The target is 6,7-dimethyl-8-ribityllumazine synthase, a bacterial enzyme of riboflavin biosynthesis.

Target sequence: MTVFEGNFTEDISSLRFAIVIGRFNDLVTDKLLSGCQDCLKRHGVDVNPDGTQVDYIWVPGSFEVPMVARQVALSHRYDAVICLGAIIRGQTPHFDYVAAEAAKGIAAAAFQTGVPVVFGILTTDTLQQALERAGIKSNLGWNYGLSALEMASLMRQLRPRNEDKPLELLENNPQQALMEG

The binder is a helical minibinder of 67 residues, starting from this sequence: SPRIARLRRQLEELGEEVKGNADLSEFVQALLQLLAEAAQTGDEHAYREIKEFYQYFKAFMRNLANQ

The site on the target comprises Asp26, Leu27, Lys31, Leu127, Gln128, Leu131, Glu132 and Ala134 in helices, and Gln91, Gly135 and Ile136 in loops. The leucines and isoleucine offer a nonpolar surface, accompanied by charged and polar side chains, and the binder meets it with its second and third helices. Every structure and every effect on binding described here is a computer prediction, not a measurement.

## Round 1: position 56

What happens with alanine in place of Tyr56, in the binder's third helix?

Result: Predicted binding is much stronger, and the mutation enters the parent sequence, the best design so far. Tyrosine only grazes the target's Leu27, and so does alanine, so the contacts do not explain the gain. Possibly the large ring hinders the fit while contributing little itself.

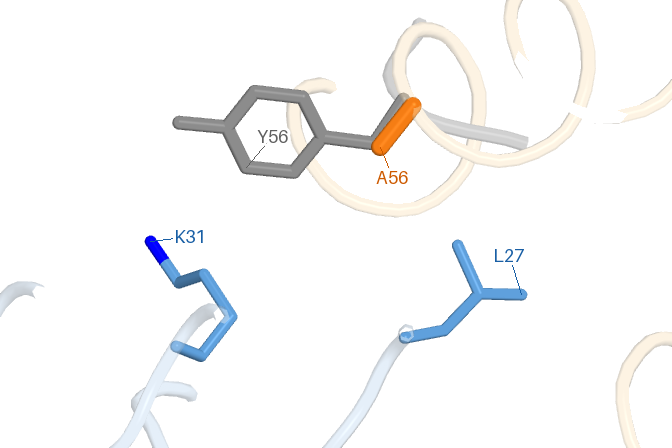
Alanine (orange) in place of the binder's Tyr56 (gray), with the target's Leu27 and Lys31 in blue. In every panel, a dashed line is a polar contact in that particular model; the description keeps to bonds found in a majority of the models.

## Round 2: position 60

One turn further along the helix, how does lysine fare in place of Phe60?

Result: It ranks better and is carried forward. Phenylalanine makes only marginal contact with the target's Asp26 and Leu27, whereas lysine forms a salt bridge with the first and lies against the second. Its charged tip and hydrocarbon stem probably suit this pairing of an acid and a leucine. The gain comes even though the binder's Glu26 loses its hydrogen bond to the target's Gln91.

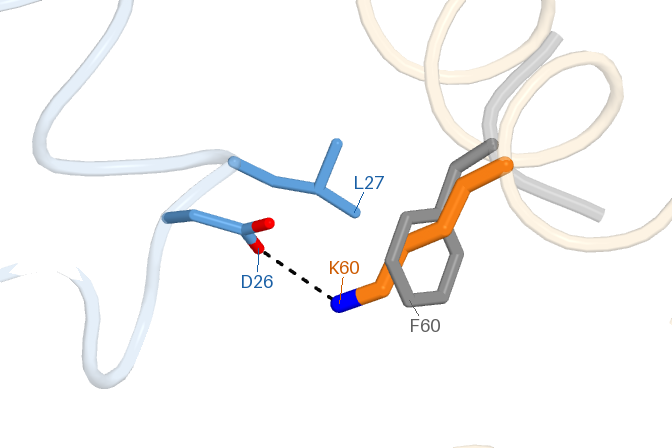
Lysine in place of Phe60, with the target's Asp26 and Leu27.

## Round 3: position 47

Does phenylalanine in place of Tyr47, removing a hydroxyl from the third helix, make a difference?

Result: The ranking is about the same, and the parent sequence keeps tyrosine. Neither ring makes lasting contact with the target, which may be why the hydroxyl matters little. Elsewhere, the binder's Ala30 loses contact with the target's Gln128.

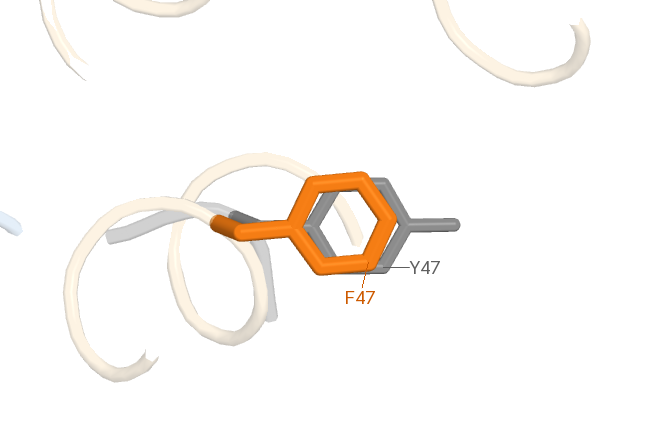
Phenylalanine in place of Tyr47, with no target residue near enough to be drawn.

## Round 4: position 27

What follows from tryptophan in place of Phe27, in the binder's second helix?

Result: Predicted binding is essentially unchanged, so phenylalanine stays. It rests against the target's Leu27, Leu127 and Leu131, and tryptophan reaches Val28 as well. The binder's Glu26 regains its hydrogen bond to the target's Gln91, while the binder's Ala30 parts from the target's Gln128. Phenylalanine seems to cover this nonpolar patch adequately already.

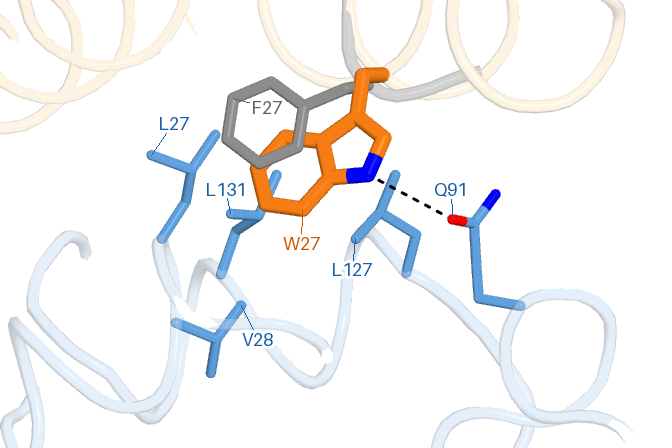
Tryptophan in place of Phe27, with the target's Leu27, Val28, Gln91, Leu127 and Leu131.

## Round 5: position 26

How does the binder respond to a charge reversal in its second helix, lysine in place of Glu26?

Result: The variant ranks level with the parent sequence and is not kept. Glutamate leans on the target's Leu127, which lysine only brushes, and the binder's Ala30 again loses the target's Gln128. The sign of the charge here appears to count for little.

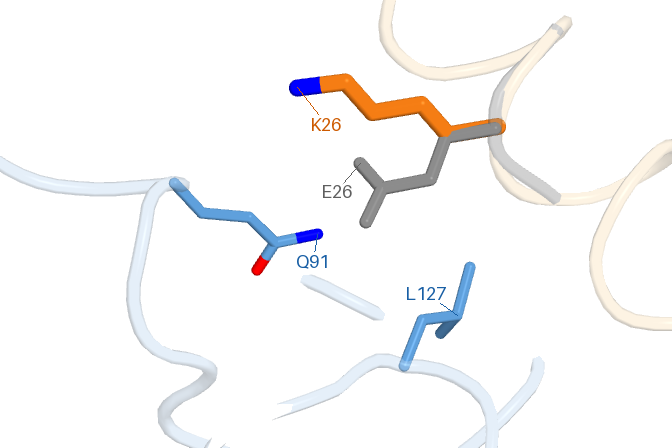
Lysine in place of Glu26, with the target's Gln91 and Leu127.

## Round 6: position 57

What is the effect of aspartate in place of Phe57, in the third helix?

Result: It is predicted to weaken binding and is set aside. Aspartate keeps phenylalanine's contact with the target's Leu27 and adds a salt bridge to its Lys31, but the binder's Glu49 and Glu52 both lose their bridges to that lysine. The new acid may be competing for a partner already well served. Two other additions do not compensate: the binder's His45 touches the target's Lys137, and the binder's Lys60 pairs with the target's Asp30.

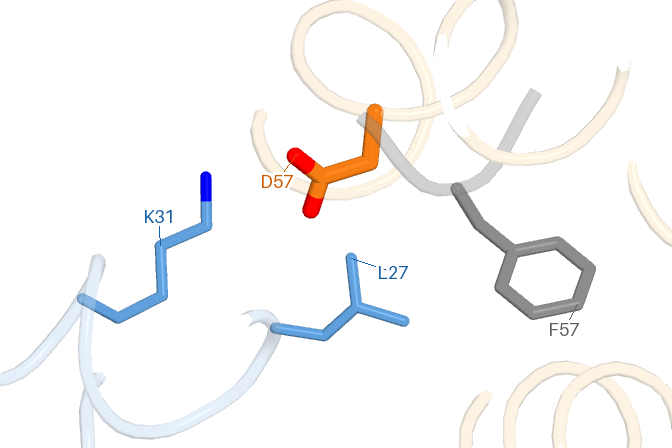
Aspartate in place of Phe57, with the target's Leu27 and Lys31.

## Round 7: position 57

And what about tryptophan in place of Phe57?

Result: This variant underperforms in silico, and the parent sequence stands. Tryptophan sits against the target's Leu27 as phenylalanine does, but the binder's Lys60 loses its own contact with that leucine. A plausible reading is that extra bulk crowds this end of the interface.

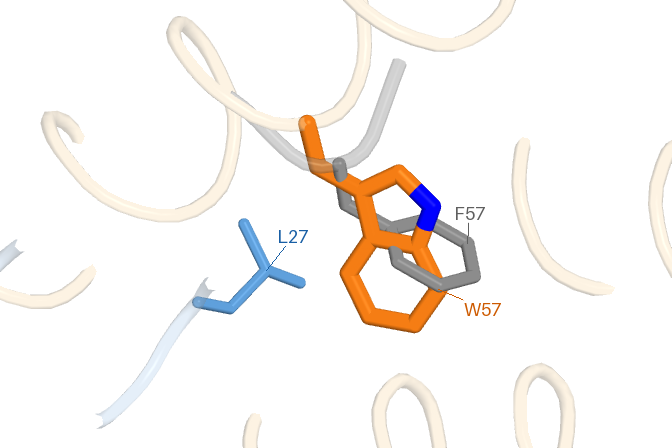
Tryptophan in place of Phe57, with the target's Leu27.

## Round 8: position 65

Near the end of the third helix, what does arginine in place of Ala65 do?

Result: It is expected neither to help nor to hurt, and alanine remains. Neither residue engages the target consistently, so the added charge presumably finds no partner there.

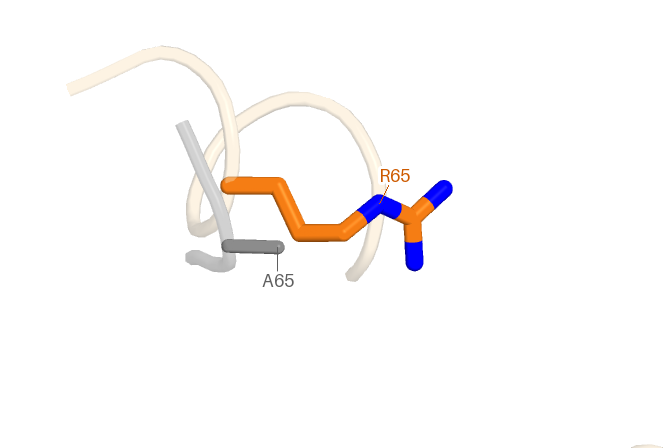
Arginine in place of Ala65, with no target residue close enough to show.

## Round 9: position 49

How does the design rank with valine in place of Glu49, in the third helix?

Result: It ranks much as before, so glutamate is retained. Glutamate forms a salt bridge with the target's Lys31 and lies against the loop residues Gly135 and Ile136. Valine keeps the loop contacts without the bridge, and the binder's Ala30 loses the target's Gln128. The bridge seems dispensable, perhaps because the binder's Glu52 pairs with the same lysine.

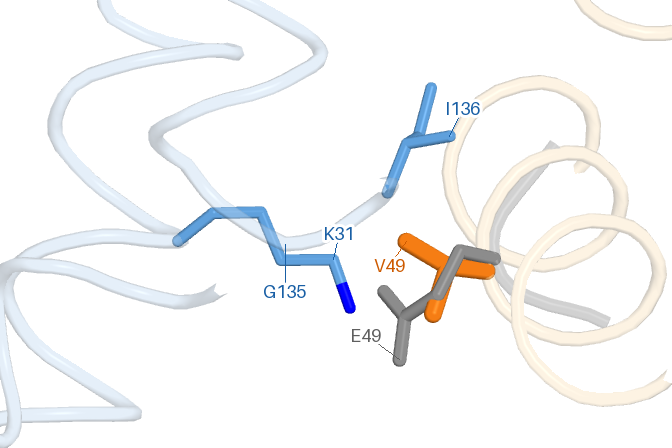
Valine in place of Glu49, with the target's Lys31, Gly135 and Ile136.

## Round 10: position 49

What happens with phenylalanine in place of Glu49?

Result: Predicted binding is far weaker, and the mutation is dropped. With glutamate, this position meets the target's Lys31, Gly135 and Ile136. With phenylalanine, the binder cannot be placed reliably, so there are no new contacts to interpret. Since valine is tolerated, a ring too large for the space beside the loop is a likelier cause than the lost charge.

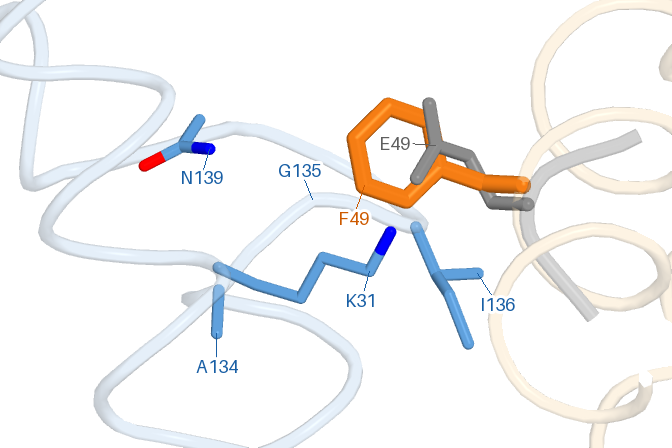
Phenylalanine in place of Glu49, with the target's Lys31, Ala134, Gly135, Ile136 and Asn139.

## Round 11: position 27

Back in the binder's second helix, how does leucine perform in place of Phe27?

Result: The two perform alike in silico, and the parent sequence is unchanged. Leucine holds on to the target's Leu127 and Leu131 but not its Leu27, while the binder's Leu31 comes against the target's Leu131. Together with the tryptophan variant, this suggests that nonpolar side chains of several sizes can serve here.

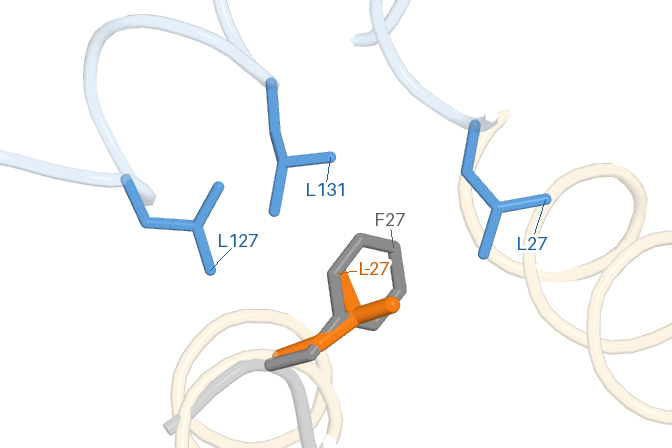
Leucine in place of the binder's Phe27, with the target's Leu27, Leu127 and Leu131.

## Round 12: position 26

What comes of valine in place of the binder's Glu26?

Result: Predicted binding hardly moves, and glutamate stays. Both side chains rest on the target's Leu127. Acidic, basic and nonpolar residues have now ranked alike here, so the position appears permissive.

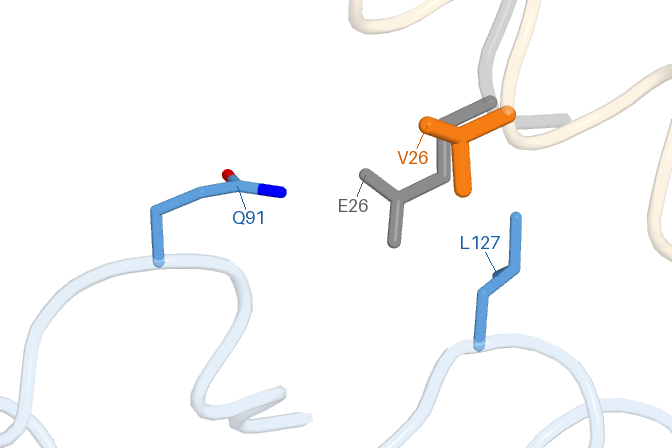
Valine in place of Glu26, with the target's Gln91 and Leu127.

## Round 13: position 30

What is the effect of glycine in place of Ala30, in the second helix?

Result: The mutation is expected to hurt and is not adopted. Alanine nestles against the target's Leu127 and Gln128, whereas glycine only skims Gln128 and Leu131. New contacts appear elsewhere: the binder's Asp23 and Leu31 meet the target's Gln91 and Leu131 respectively, and the binder's Glu26 hydrogen-bonds to the backbone of the target's Leu127. These apparently fail to offset the missing methyl group, and glycine's flexibility may also destabilize the helix.

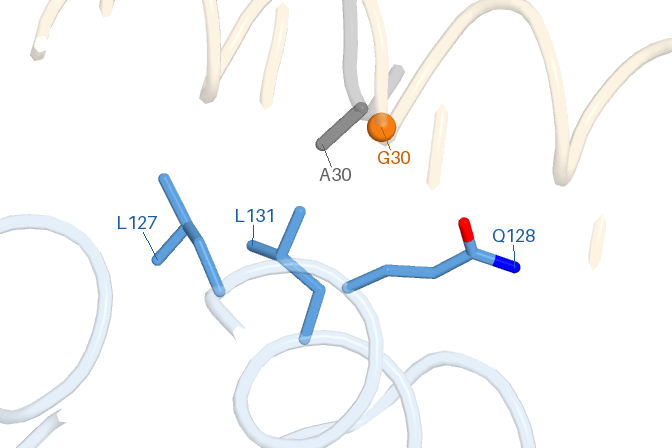
Glycine in place of Ala30, with the target's Leu127, Gln128 and Leu131.

## Round 14: position 57

How does the binder fare with alanine in place of Phe57?

Result: The mutation is predicted to strengthen binding and joins the parent sequence. Phenylalanine presses on the target's Leu27, which alanine scarcely reaches, and the binder's Ala30 loses the target's Gln128. Lost contacts alone do not explain an improvement. With tryptophan and aspartate both ranking worse, the inference is that a small, neutral residue avoids crowding without disturbing nearby salt bridges. Alanine's preference for helices may also help.

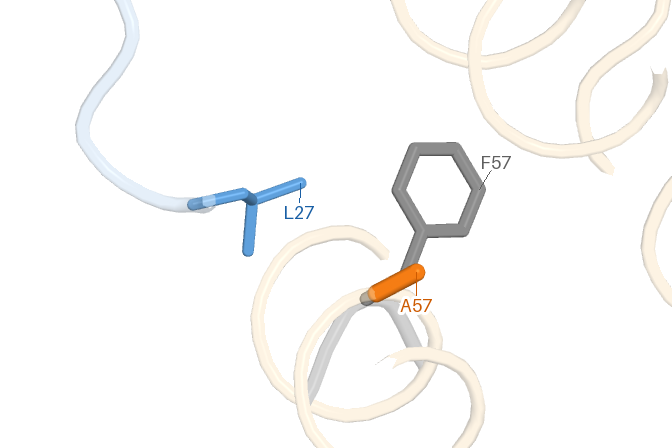
Alanine in place of Phe57, with the target's Leu27.

## Round 15: position 49

Does glutamine in place of Glu49, an amide for an acid, change the ranking?

Result: The variant ranks about equal to the parent sequence, which keeps glutamate. A hydrogen bond replaces the salt bridge to the target's Lys31, and the contacts with its Gly135 and Ile136 persist. As with valine, fitting against the loop seems more important than carrying a charge.

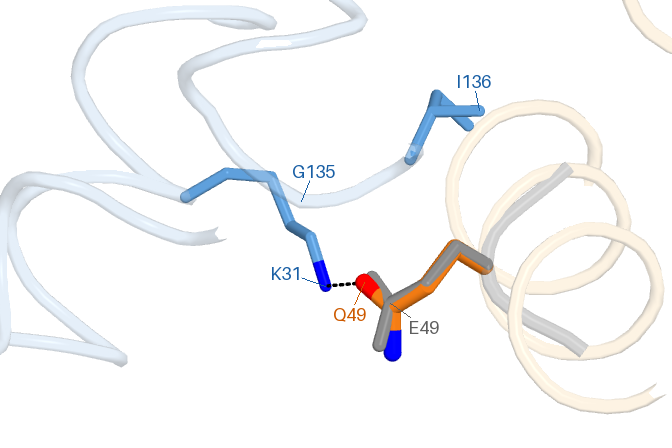
Glutamine in place of Glu49, with the target's Lys31, Gly135 and Ile136.

## Round 16: position 24

What does lysine in place of Leu24 do in the binder's second helix?

Result: It ranks far worse, and leucine is kept. Leucine makes only glancing contact with the target's Leu27, yet the lysine variant yields no trustworthy arrangement of the complex. So faint a contact does not account for the loss. Leucine may help hold the binder's own helices together, in nonpolar surroundings where a charge would be costly.

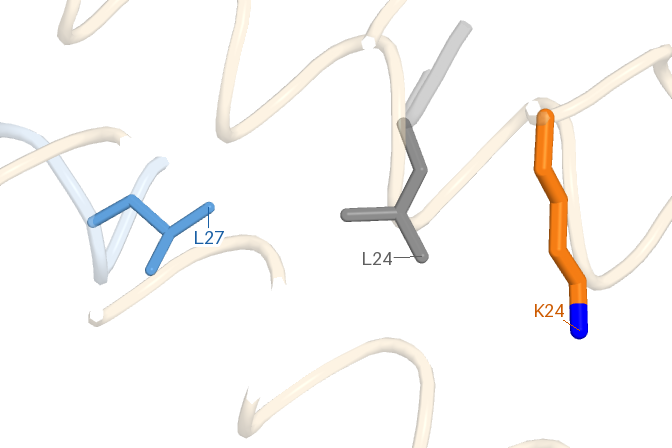
Lysine in place of Leu24, with the variant laid onto the earlier design's pose beside the target's Leu27.

## What the target wants from a binder

The best design overall has alanine in place of Tyr56, alanine in place of Phe57 and lysine in place of Phe60. It ranks far better than the starting design, and its interface is predicted with confidence.

Final sequence: SPRIARLRRQLEELGEEVKGNADLSEFVQALLQLLAEAAQTGDEHAYREIKEFYQAAKAKMRNLANQ

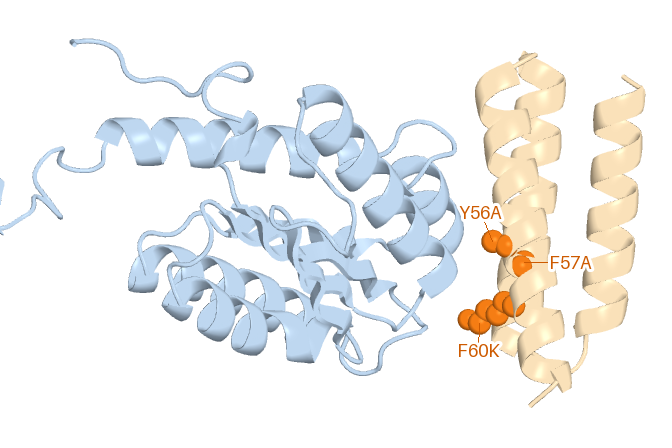
The whole final complex, with the target in pale blue, the binder in pale orange and the side chains that differ from the start as orange spheres.

In the modelled complex, the binder's Phe27, Ala30, Leu34, Ile50 and Phe53 form a nonpolar face over the target's Leu27, Leu127, Leu131 and Ile136. The predictions accept leucine, phenylalanine or tryptophan at binder position 27 and favor alanine over glycine at 30. Around this face, the binder's Glu37 and His45 hydrogen-bond to the target's Gln128 and Gly135 backbone respectively, and the binder's Glu49 and Glu52 pair with the target's Lys31. Binder positions 34, 37, 45, 50, 52 and 53 are never varied, so their roles rest on contacts alone.

Along the binder's third helix, the predictions favor small, neutral side chains at 56 and 57, and a lysine at 60 that meets both Asp26 and Leu27 of the target. Binder position 49 takes glutamate, glutamine or valine about equally, and the mutations tried at 26, 47 and 65 make little difference. The predictions argue against phenylalanine at 49, aspartate or a large ring at 57, glycine at 30, and lysine in place of Leu24.